Q: The target is Coenzyme PQQ synthesis protein D (PqqD) from Magnetospirillum gryphiswaldense: MPTVTPHSIVDQATGPLAVEVSGEVVLMSLERGHYYGLDDIGSHIWSQVAQPVRVADLVARLAADYDGDPAVIESDVLDLLNRLLDHGLLELRTPPPAG

The starting nanobody, numbered sequentially along its chain, is: QVQLQESGGGLVQAGGSLRLSCAASGTASDVQITGWYRQAPGKQREWVAGILGGSLIRYADFVKGRFTISRDNAKNTVFLQMNSLKPEDTAVYYCNRRDVLEPSSSAPWGKGTQVTVSS

Predicted structure:
């Protein structure tokens, strides 16, 4: 069961269709027959994974941009990214080989 | 379905402070987003501040530095501390809480709590 970790590299899945409506991102998964909405905060984080990014780097970027306890921000970001992964909205890339 | 109740509004003089509460009950998903909004007479509802989970906090520019959002983990309650209040902050304040992947249009609005700032 894949799980997003701080060492993971993630980006937006290519299958879902996305459209912006009034500052909210609406995502449609044709494969799953569902649609989703990401509001101001969710859509901002969604935009940050439009290109592949290491999760630890994403967390650091968000901690500088958002007001909140840095010790909790990592946990909240991981929870969101794992929700996106579970719904097929995020892709998890293979980390580079050790050594 | 999460049920919401806003409280903490009232009458305060300019420069004063109020603390609003958004108490939630019912079944909640694992990842929640809570937003505070306001609507003055004759104006459209506008976003004020939000929190995703327990820590990802963002404010509208017109309240930044004056308002602080926080959470009571034990009671599943989100607060909006409003300092340095101005007469233009007068409005009915609403909270909205939902699963992070739920469209905002699908969440019902409550009656809100009135905030009145006198000069």
């Amino acid at each position: 069961m894949p799980t997003v970790t701080p060492h993971s590299i993630v980006d937006q899945a290519t299958g879902p269709l996305a459209v912006e409506v009034s500052g909210e991102v609406v995502l449609m998964s044709l494969e799953r027959g569902h649609y989703y909405g990401l509001d101001d905060i969710g859509s901002h984080i969604w935009s940050q994974v439009a290109q592949p990014v290491r999760v630890a780097d994403l967390v650091a970027r968000l901690a500088a941009d958002y007001d909140g306890d840095p010790a909790v921000i990592e946990s909240d970001v991981l929870d969101l990214l794992n929700r996106l992964l579970d719904h097929g909205l995020l892709e998890l890339r293979t980390p580079p080989p050790a050594g | 379905q999460v049920q919401l109740q806003e409280s903490g509004g009232g009458l305060v003089q300019a420069g004063g402070s109020l603390r609003l509460s958004c108490a939630a009950s019912g079944t909640a998903s694992d990842v929640q987003i809570t937003g505070w909004y306001r609507q003055a007479p004759g104006k459209q509802r506008e976003w004020v501040a939000g929190i995703l989970g327990g820590s990802l906090i963002r404010y509208a520019d017109f309240v930044k530095g004056r308002f602080t959002i926080s959470r009571d983990n034990a009671k599943n309650t989100v607060f909006l501390q409003m300092n340095s209040l101005k007469p233009e902050d007068t409005a009915v304040y609403y909270c909205n809480r939902r699963d992070v992947l739920e469209p905002s249009s699908s969440a019902p609005w409550g009656k809100g709590t009135q905030v009145t700032v006198s000069s």

A: Every outcome here is a prediction drawn from computed structures of the complex, and nothing is measured.

Q: Round one makes the swaps I33->L/R58->Y in the nanobody. I33 in CDR1 rests on the target's D39 and I41. R58 in CDR2 forms a salt bridge with the target's D40 and lies against I41, H44 and Y66. What happens?

A: The predicted effect is strongly negative, and no reliable pose emerges. Tyrosine cannot supply arginine's charge, and leucine branches differently from isoleucine, so either could be responsible. The starting design remains the parent, the best so far, on which the next swap is made.

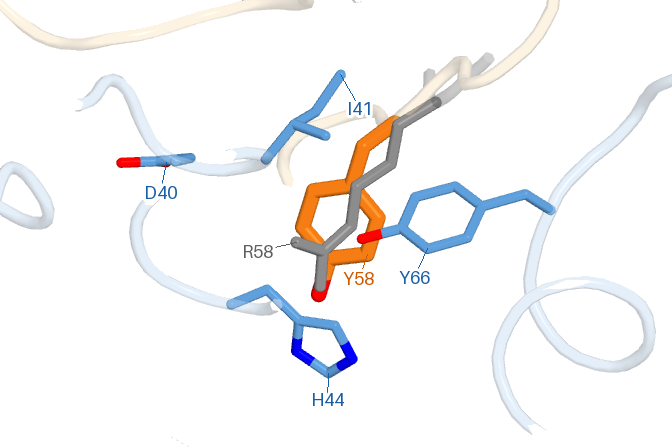
R58->Y beside the target's D40, I41, H44 and Y66, with the old side chain gray, the new one orange and target residues blue. Here and below, any dashes link polar atoms that lie close in one sampled model; the discussion ignores those that don't recur across predictions.

Q: How about L52->M, in CDR2, where leucine touches the target's I41?

A: It is predicted to bind more weakly and is dropped. Methionine reaches the target's D76 and L80 as well as I41, but the binder's I33 loses I41 and its R58 loses the bridge to D40. The longer chain may gain its reach by unsettling its neighbors.

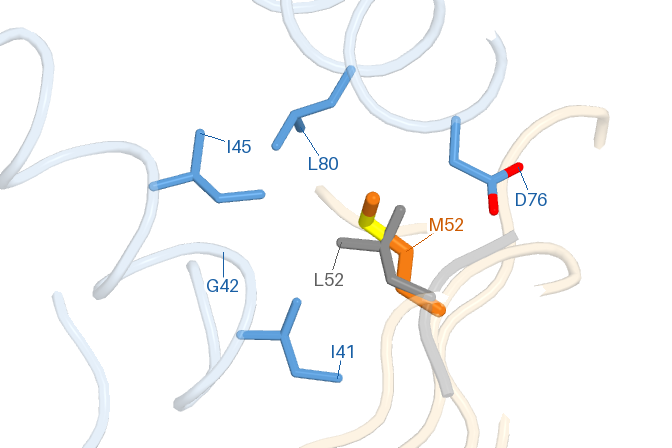
L52->M with the target's I41, G42, I45, D76 and L80.

Q: And L52->F, at that same contact with the target's I41?

A: This is heavily disfavored by the calculation, with no trustworthy placement of the binder. Taken with methionine, it suggests that the spot suits leucine's compact shape better than a longer chain or a rigid ring. Leucine stays.

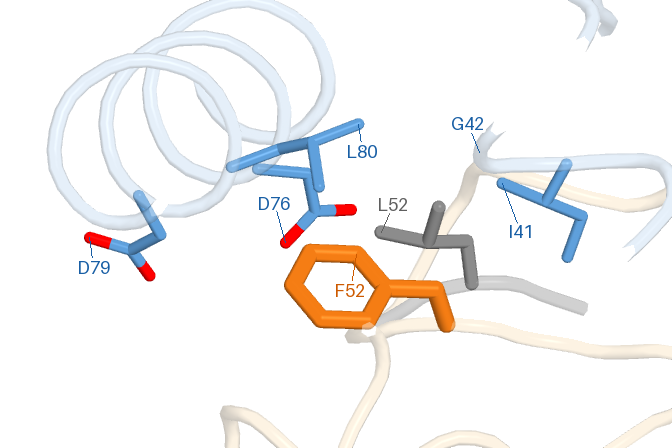
L52->F with the target's I41, G42, D76, D79 and L80.

Q: In CDR3, L101 lies against the target's Y36, R83 and H87 and makes a backbone hydrogen bond with G37. The binder's P103 covers the target's Y35, Y36 and G37. What does L101->H/P103->H do?

A: It is predicted to destabilize the complex severely, so the parent stands. The binding arrangement becomes uncertain. Polar rings are probably poor substitutes for nonpolar side chains along this target strand, though the two swaps cannot be judged separately.

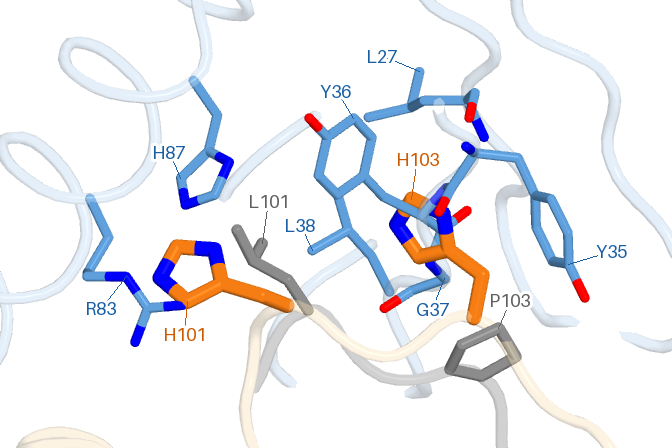
L101->H/P103->H laid onto the parent's pose, near the target's Y35, Y36, G37, R83 and H87.

Q: Next is S29->Y/R98->N. S29 in CDR1 only grazes the target's R83, while R98 in CDR3 forms a salt bridge with the target's D39.

A: The pair is expected to hurt badly and is discarded. No dependable pose is found. Asparagine is shorter than arginine and uncharged, so losing the bridge is a plausible cause, but the added bulk at binder position 29 could also matter.

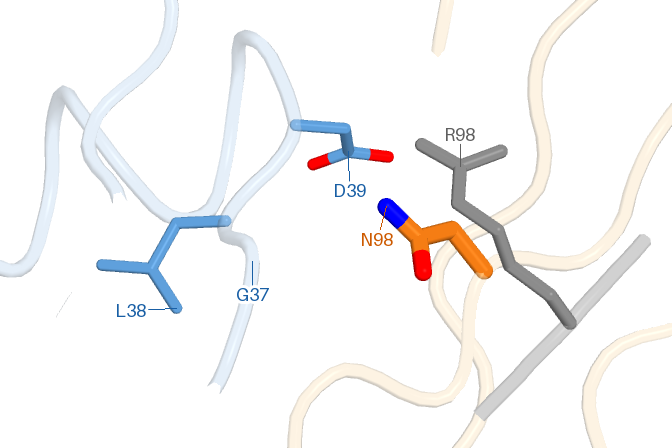
R98->N near the target's G37, L38 and D39.

Q: What about I33->F/S104->F? The binder's I33 sits on the target's D39 and I41, and S104 in CDR3 hydrogen-bonds to the target's E24 through both side chain and backbone.

A: The calculation disfavors it, and the parent is kept. F33 touches the target's L38, D39, G42 and L80, while F104 lies on V26 and G37 and bonds to the backbone of Y35. The binder's R58 gains a hydrogen bond to H44, and its R98 a bridge to E24. These additions may not repay the loss of the isoleucine's contact with I41 and the serine's bonds to E24.

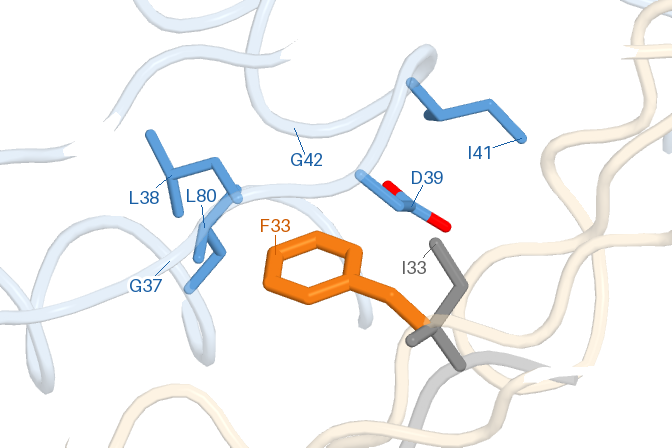
I33->F among the target's G37, L38, D39, I41, G42 and L80.

Q: I57 in CDR2 makes a backbone-to-backbone hydrogen bond with the target's D67. How does I57->P fare?

A: The predicted effect is negative, so isoleucine stays. The variant has no convincing pose. Proline lacks an amide hydrogen and restricts the backbone, either of which could disrupt the pairing with D67.

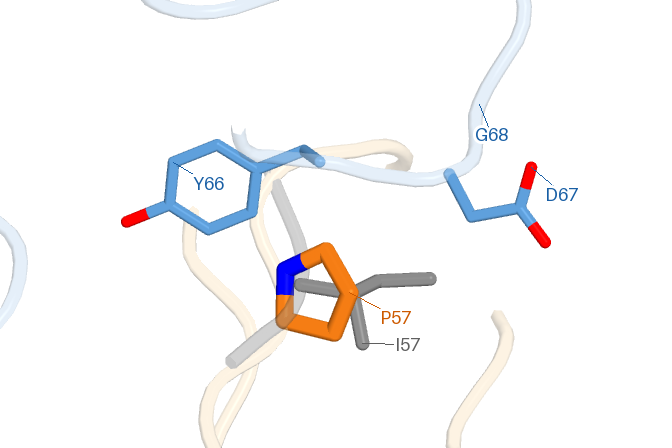
I57->P beside the target's Y66, D67 and G68.

Q: G54, also in CDR2, hydrogen-bonds through its backbone to the target's D76. What comes of G54->E?

A: It is predicted to bind more tightly and becomes the parent. E54 keeps the backbone bond, and the binder's R58 trades its bridge to D40 for a hydrogen bond to H44. The glutamate side chain makes no new contact, so the contacts do not really explain the gain. Replacing glycine may steady the loop.

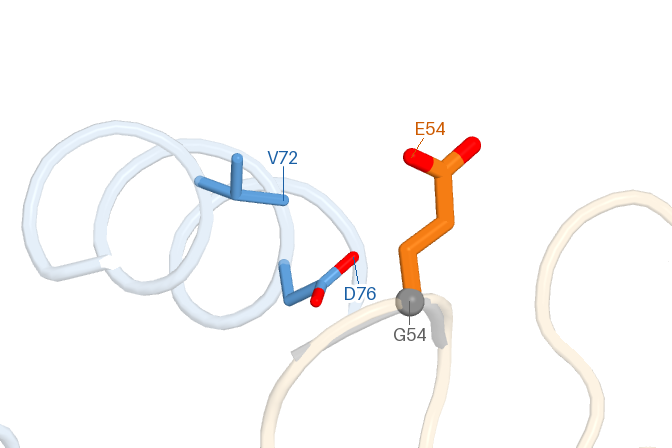
G54->E near the target's V72 and D76.

Q: On that parent comes I51->W/R58->Y. I51 in CDR2 hardly reaches the target's I41. R58 now rests on the target's I41, H44 and Y66, hydrogen-bonding to the latter two.

A: A large destabilization is predicted, and neither swap is kept. The pose is unresolved. R58->Y has now appeared in two poor variants, which casts suspicion on it, but tryptophan could also crowd the nanobody's own structure.

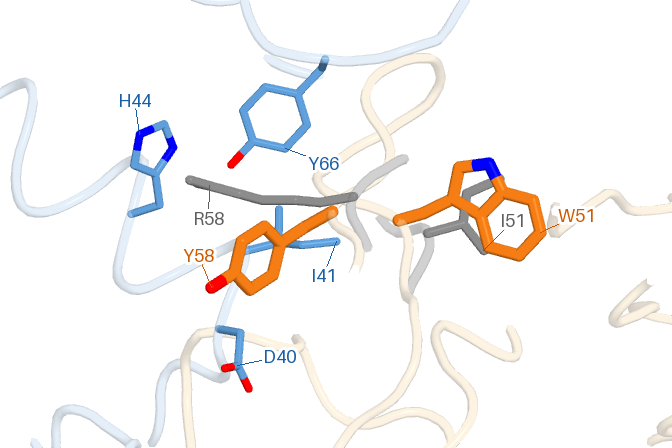
I51->W/R58->Y laid onto the parent's pose, with the target's D40, I41, H44 and Y66.

Q: S55 in CDR2 nestles against the target's V72 and I73, hydrogen-bonding to their backbone and to D76. What is the effect of S55->D?

A: The prediction is essentially unchanged, so the parent keeps serine. Aspartate touches the target's G68 and V72, bonds to the backbone of D69 and retains the backbone bond to D76. The binder's E54 picks up V72 and its L56 gains I41 and a backbone bond to D76, while R58 loses its bond to H44. The gains and losses seem to cancel.

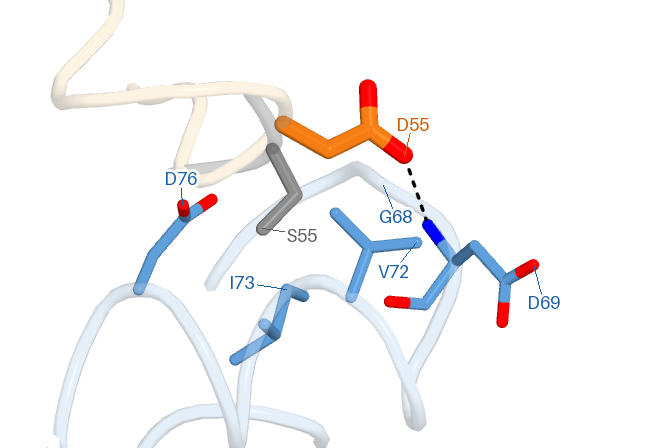
S55->D with the target's G68, D69, V72, I73 and D76.

Q: Then there is R58->N/P103->A. The binder's arginine engages the target's I41, H44 and Y66, and its proline lies over Y35, Y36 and G37.

A: The variant is predicted to bind far more weakly and is set aside. N58 keeps I41 and Y66 but misses H44, and A103 only brushes G37. The binder's I33 also loses I41, and S104 its backbone bond to E24. Both replacements are smaller, which probably leaves both patches poorly filled.

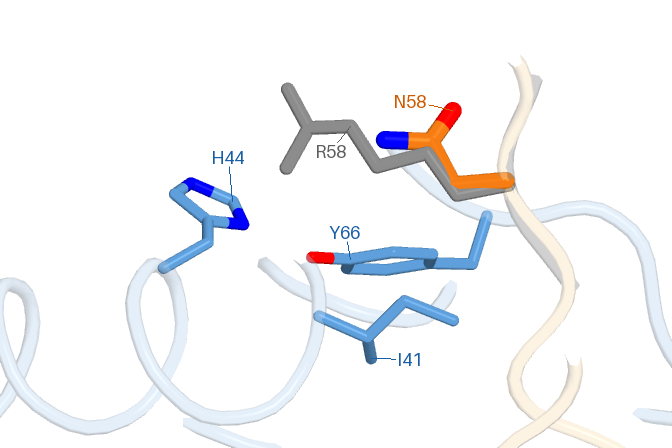
R58->N with the target's I41, H44 and Y66.

Q: How does G53->L/P103->L turn out? G53 in CDR2 is only just in touch with the target's D76, and P103 still covers the target's Y35, Y36 and G37.

A: This pair is predicted to stabilize the complex, and both swaps join E54 in the new parent. L53 rests on D76, and L103 reaches the target's V26 along with Y36 and G37. The binder's V31 and L52 gain L80, and R98 bridges to D39, while I33 loses D39 and R58 its bond to H44. Fuller nonpolar packing is the likely reason, though neither leucine can be credited alone.

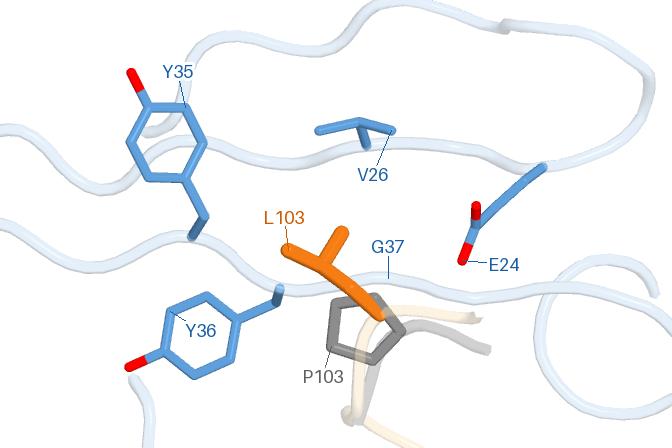
P103->L with the target's E24, V26, Y35, Y36 and G37.

Q: Now consider S55->N/S104->Y. The binder's S55 hydrogen-bonds to the target's D76 and the backbone of I73, and its S104 to the target's E24.

A: These swaps are strongly disfavored and go no further. No credible pose results. Since aspartate is tolerated at position 55, asparagine's size alone is an unlikely cause. The ring at 104 is suspect, as in the earlier phenylalanine variant, but is never tested by itself.

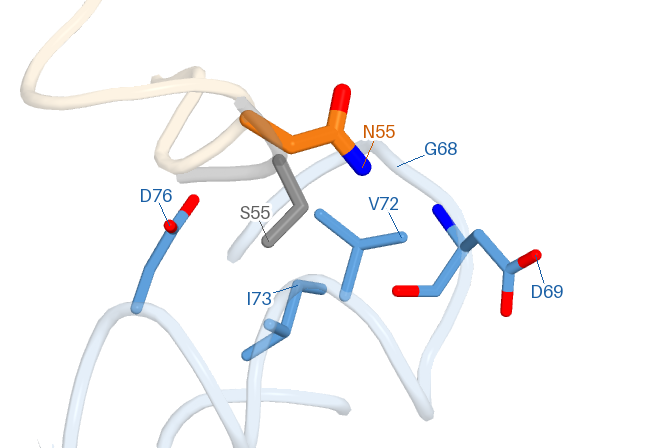
S55->N near the target's G68, D69, V72, I73 and D76.

Q: What of I51->L/R98->F? The binder's I51 has only a glancing contact with the target's I41, and its R98 is paired with the target's D39.

A: The predicted effect is very negative, leaving the parent in place and the variant without a clear pose. Phenylalanine cannot form a salt bridge. This echoes the asparagine variant and suggests that D39 wants a positive partner, although both variants carry a second swap.

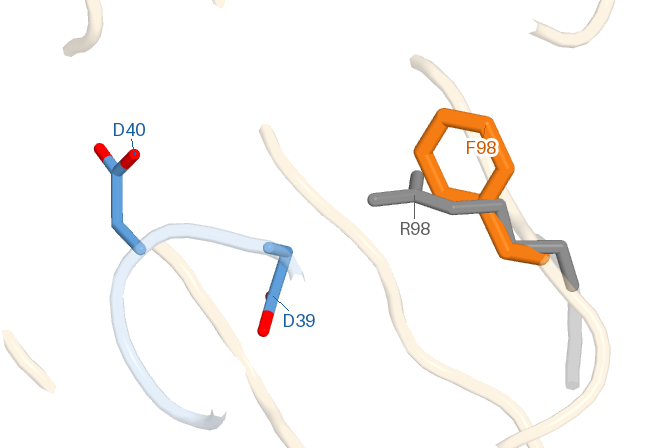
R98->F near the target's D39 and D40.

Q: And S29->E/S55->Y? The binder's S29 skims the target's R83, while S55 sits against V72 and I73 and bonds to I73 and D76.

A: That is expected to hurt, so both serines stay. E29 finds no lasting partner. Y55 lies on V72 and D76 and keeps the backbone bond, but gives up serine's side-chain bonds. The binder's I33, L53 and V100 gain D39, D79 and R83 respectively, yet V31 loses L80 and R83, and L52 loses L80. The ring may shift the binder along these target helices.

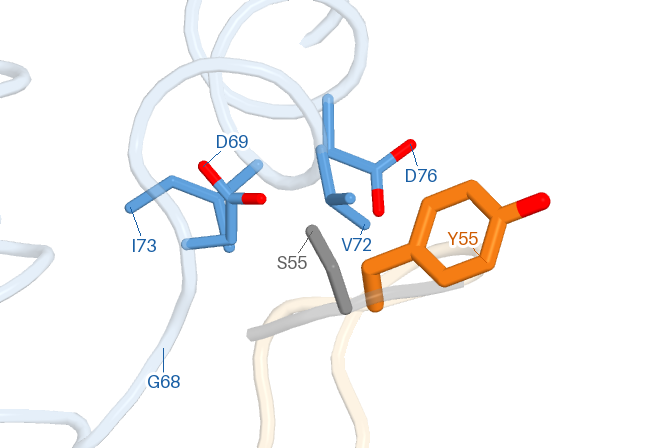
S55->Y with the target's G68, D69, V72, I73 and D76.

Q: What happens with S55->L/I57->V? The binder's S55 has those same bonds to the target's I73 and D76, and its I57 both touches the target's D67 and pairs with its backbone.

A: Much weaker binding is predicted, and the pair is rejected. L55 contacts the target's G68, V72 and I73 and keeps the backbone bond to D76, but its side chain cannot hydrogen-bond. V57 loses D67 and scarcely meets Y66. The binder's R58 loses Y66, Y59 loses D67 and V31 loses L80, suggesting that CDR2 loosens from the target loop, through either swap or both.

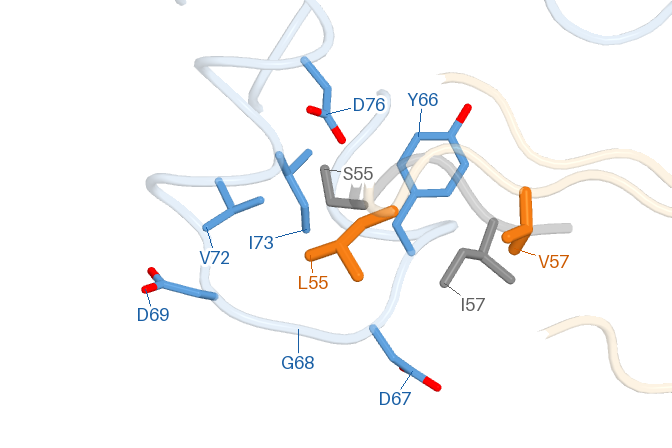
S55->L/I57->V with the target's Y66, D67, G68, D69, V72, I73 and D76.

Q: Which design is best overall?

A: The one carrying G53->L/G54->E/P103->L. It is predicted to bind much more tightly than the start, with moderate confidence in the modeled interface: QVQLQESGGGLVQAGGSLRLSCAASGTASDVQITGWYRQAPGKQREWVAGILLESLIRYADFVKGRFTISRDNAKNTVFLQMNSLKPEDTAVYYCNRRDVLELSSSAPWGKGTQVTVSS

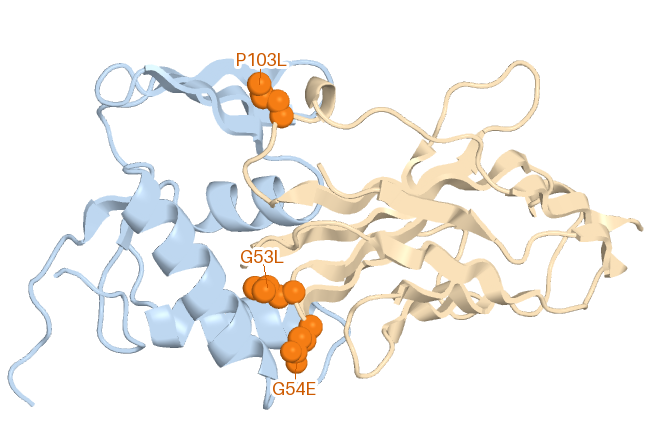
The whole final complex, with the target pale blue, the binder pale orange and side chains that differ from the start as orange spheres.

Q: What does this target want from a binder?

A: The predictions favor aliphatic side chains on its nonpolar patches: binder I33 and L52 on the target's I41, V31, L52 and V100 on L80, and L101 and L103 along the strands bearing Y36 and V26. They favor leucine at binder position 53 together with that at 103, and glutamate over glycine at 54.

The favored design also keeps specific polar partners. Binder R98 pairs with the target's D39, D99 with R83 and S104 with E24, while R58 lies across I41, H44 and Y66. Position 55 seems to suit a small hydrogen-bonding residue, serine or aspartate, near D76. Backbone bonds join binder positions 54 and 55 to D76, 57 to D67 and 101 to G37.

The calculation disfavors methionine or phenylalanine at binder position 52 and proline at 57. Less certainly, because the evidence comes from paired swaps, it argues against replacing R58 or R98, putting histidines at 101 and 103, shrinking 103, or placing bulky residues at 55 and 104.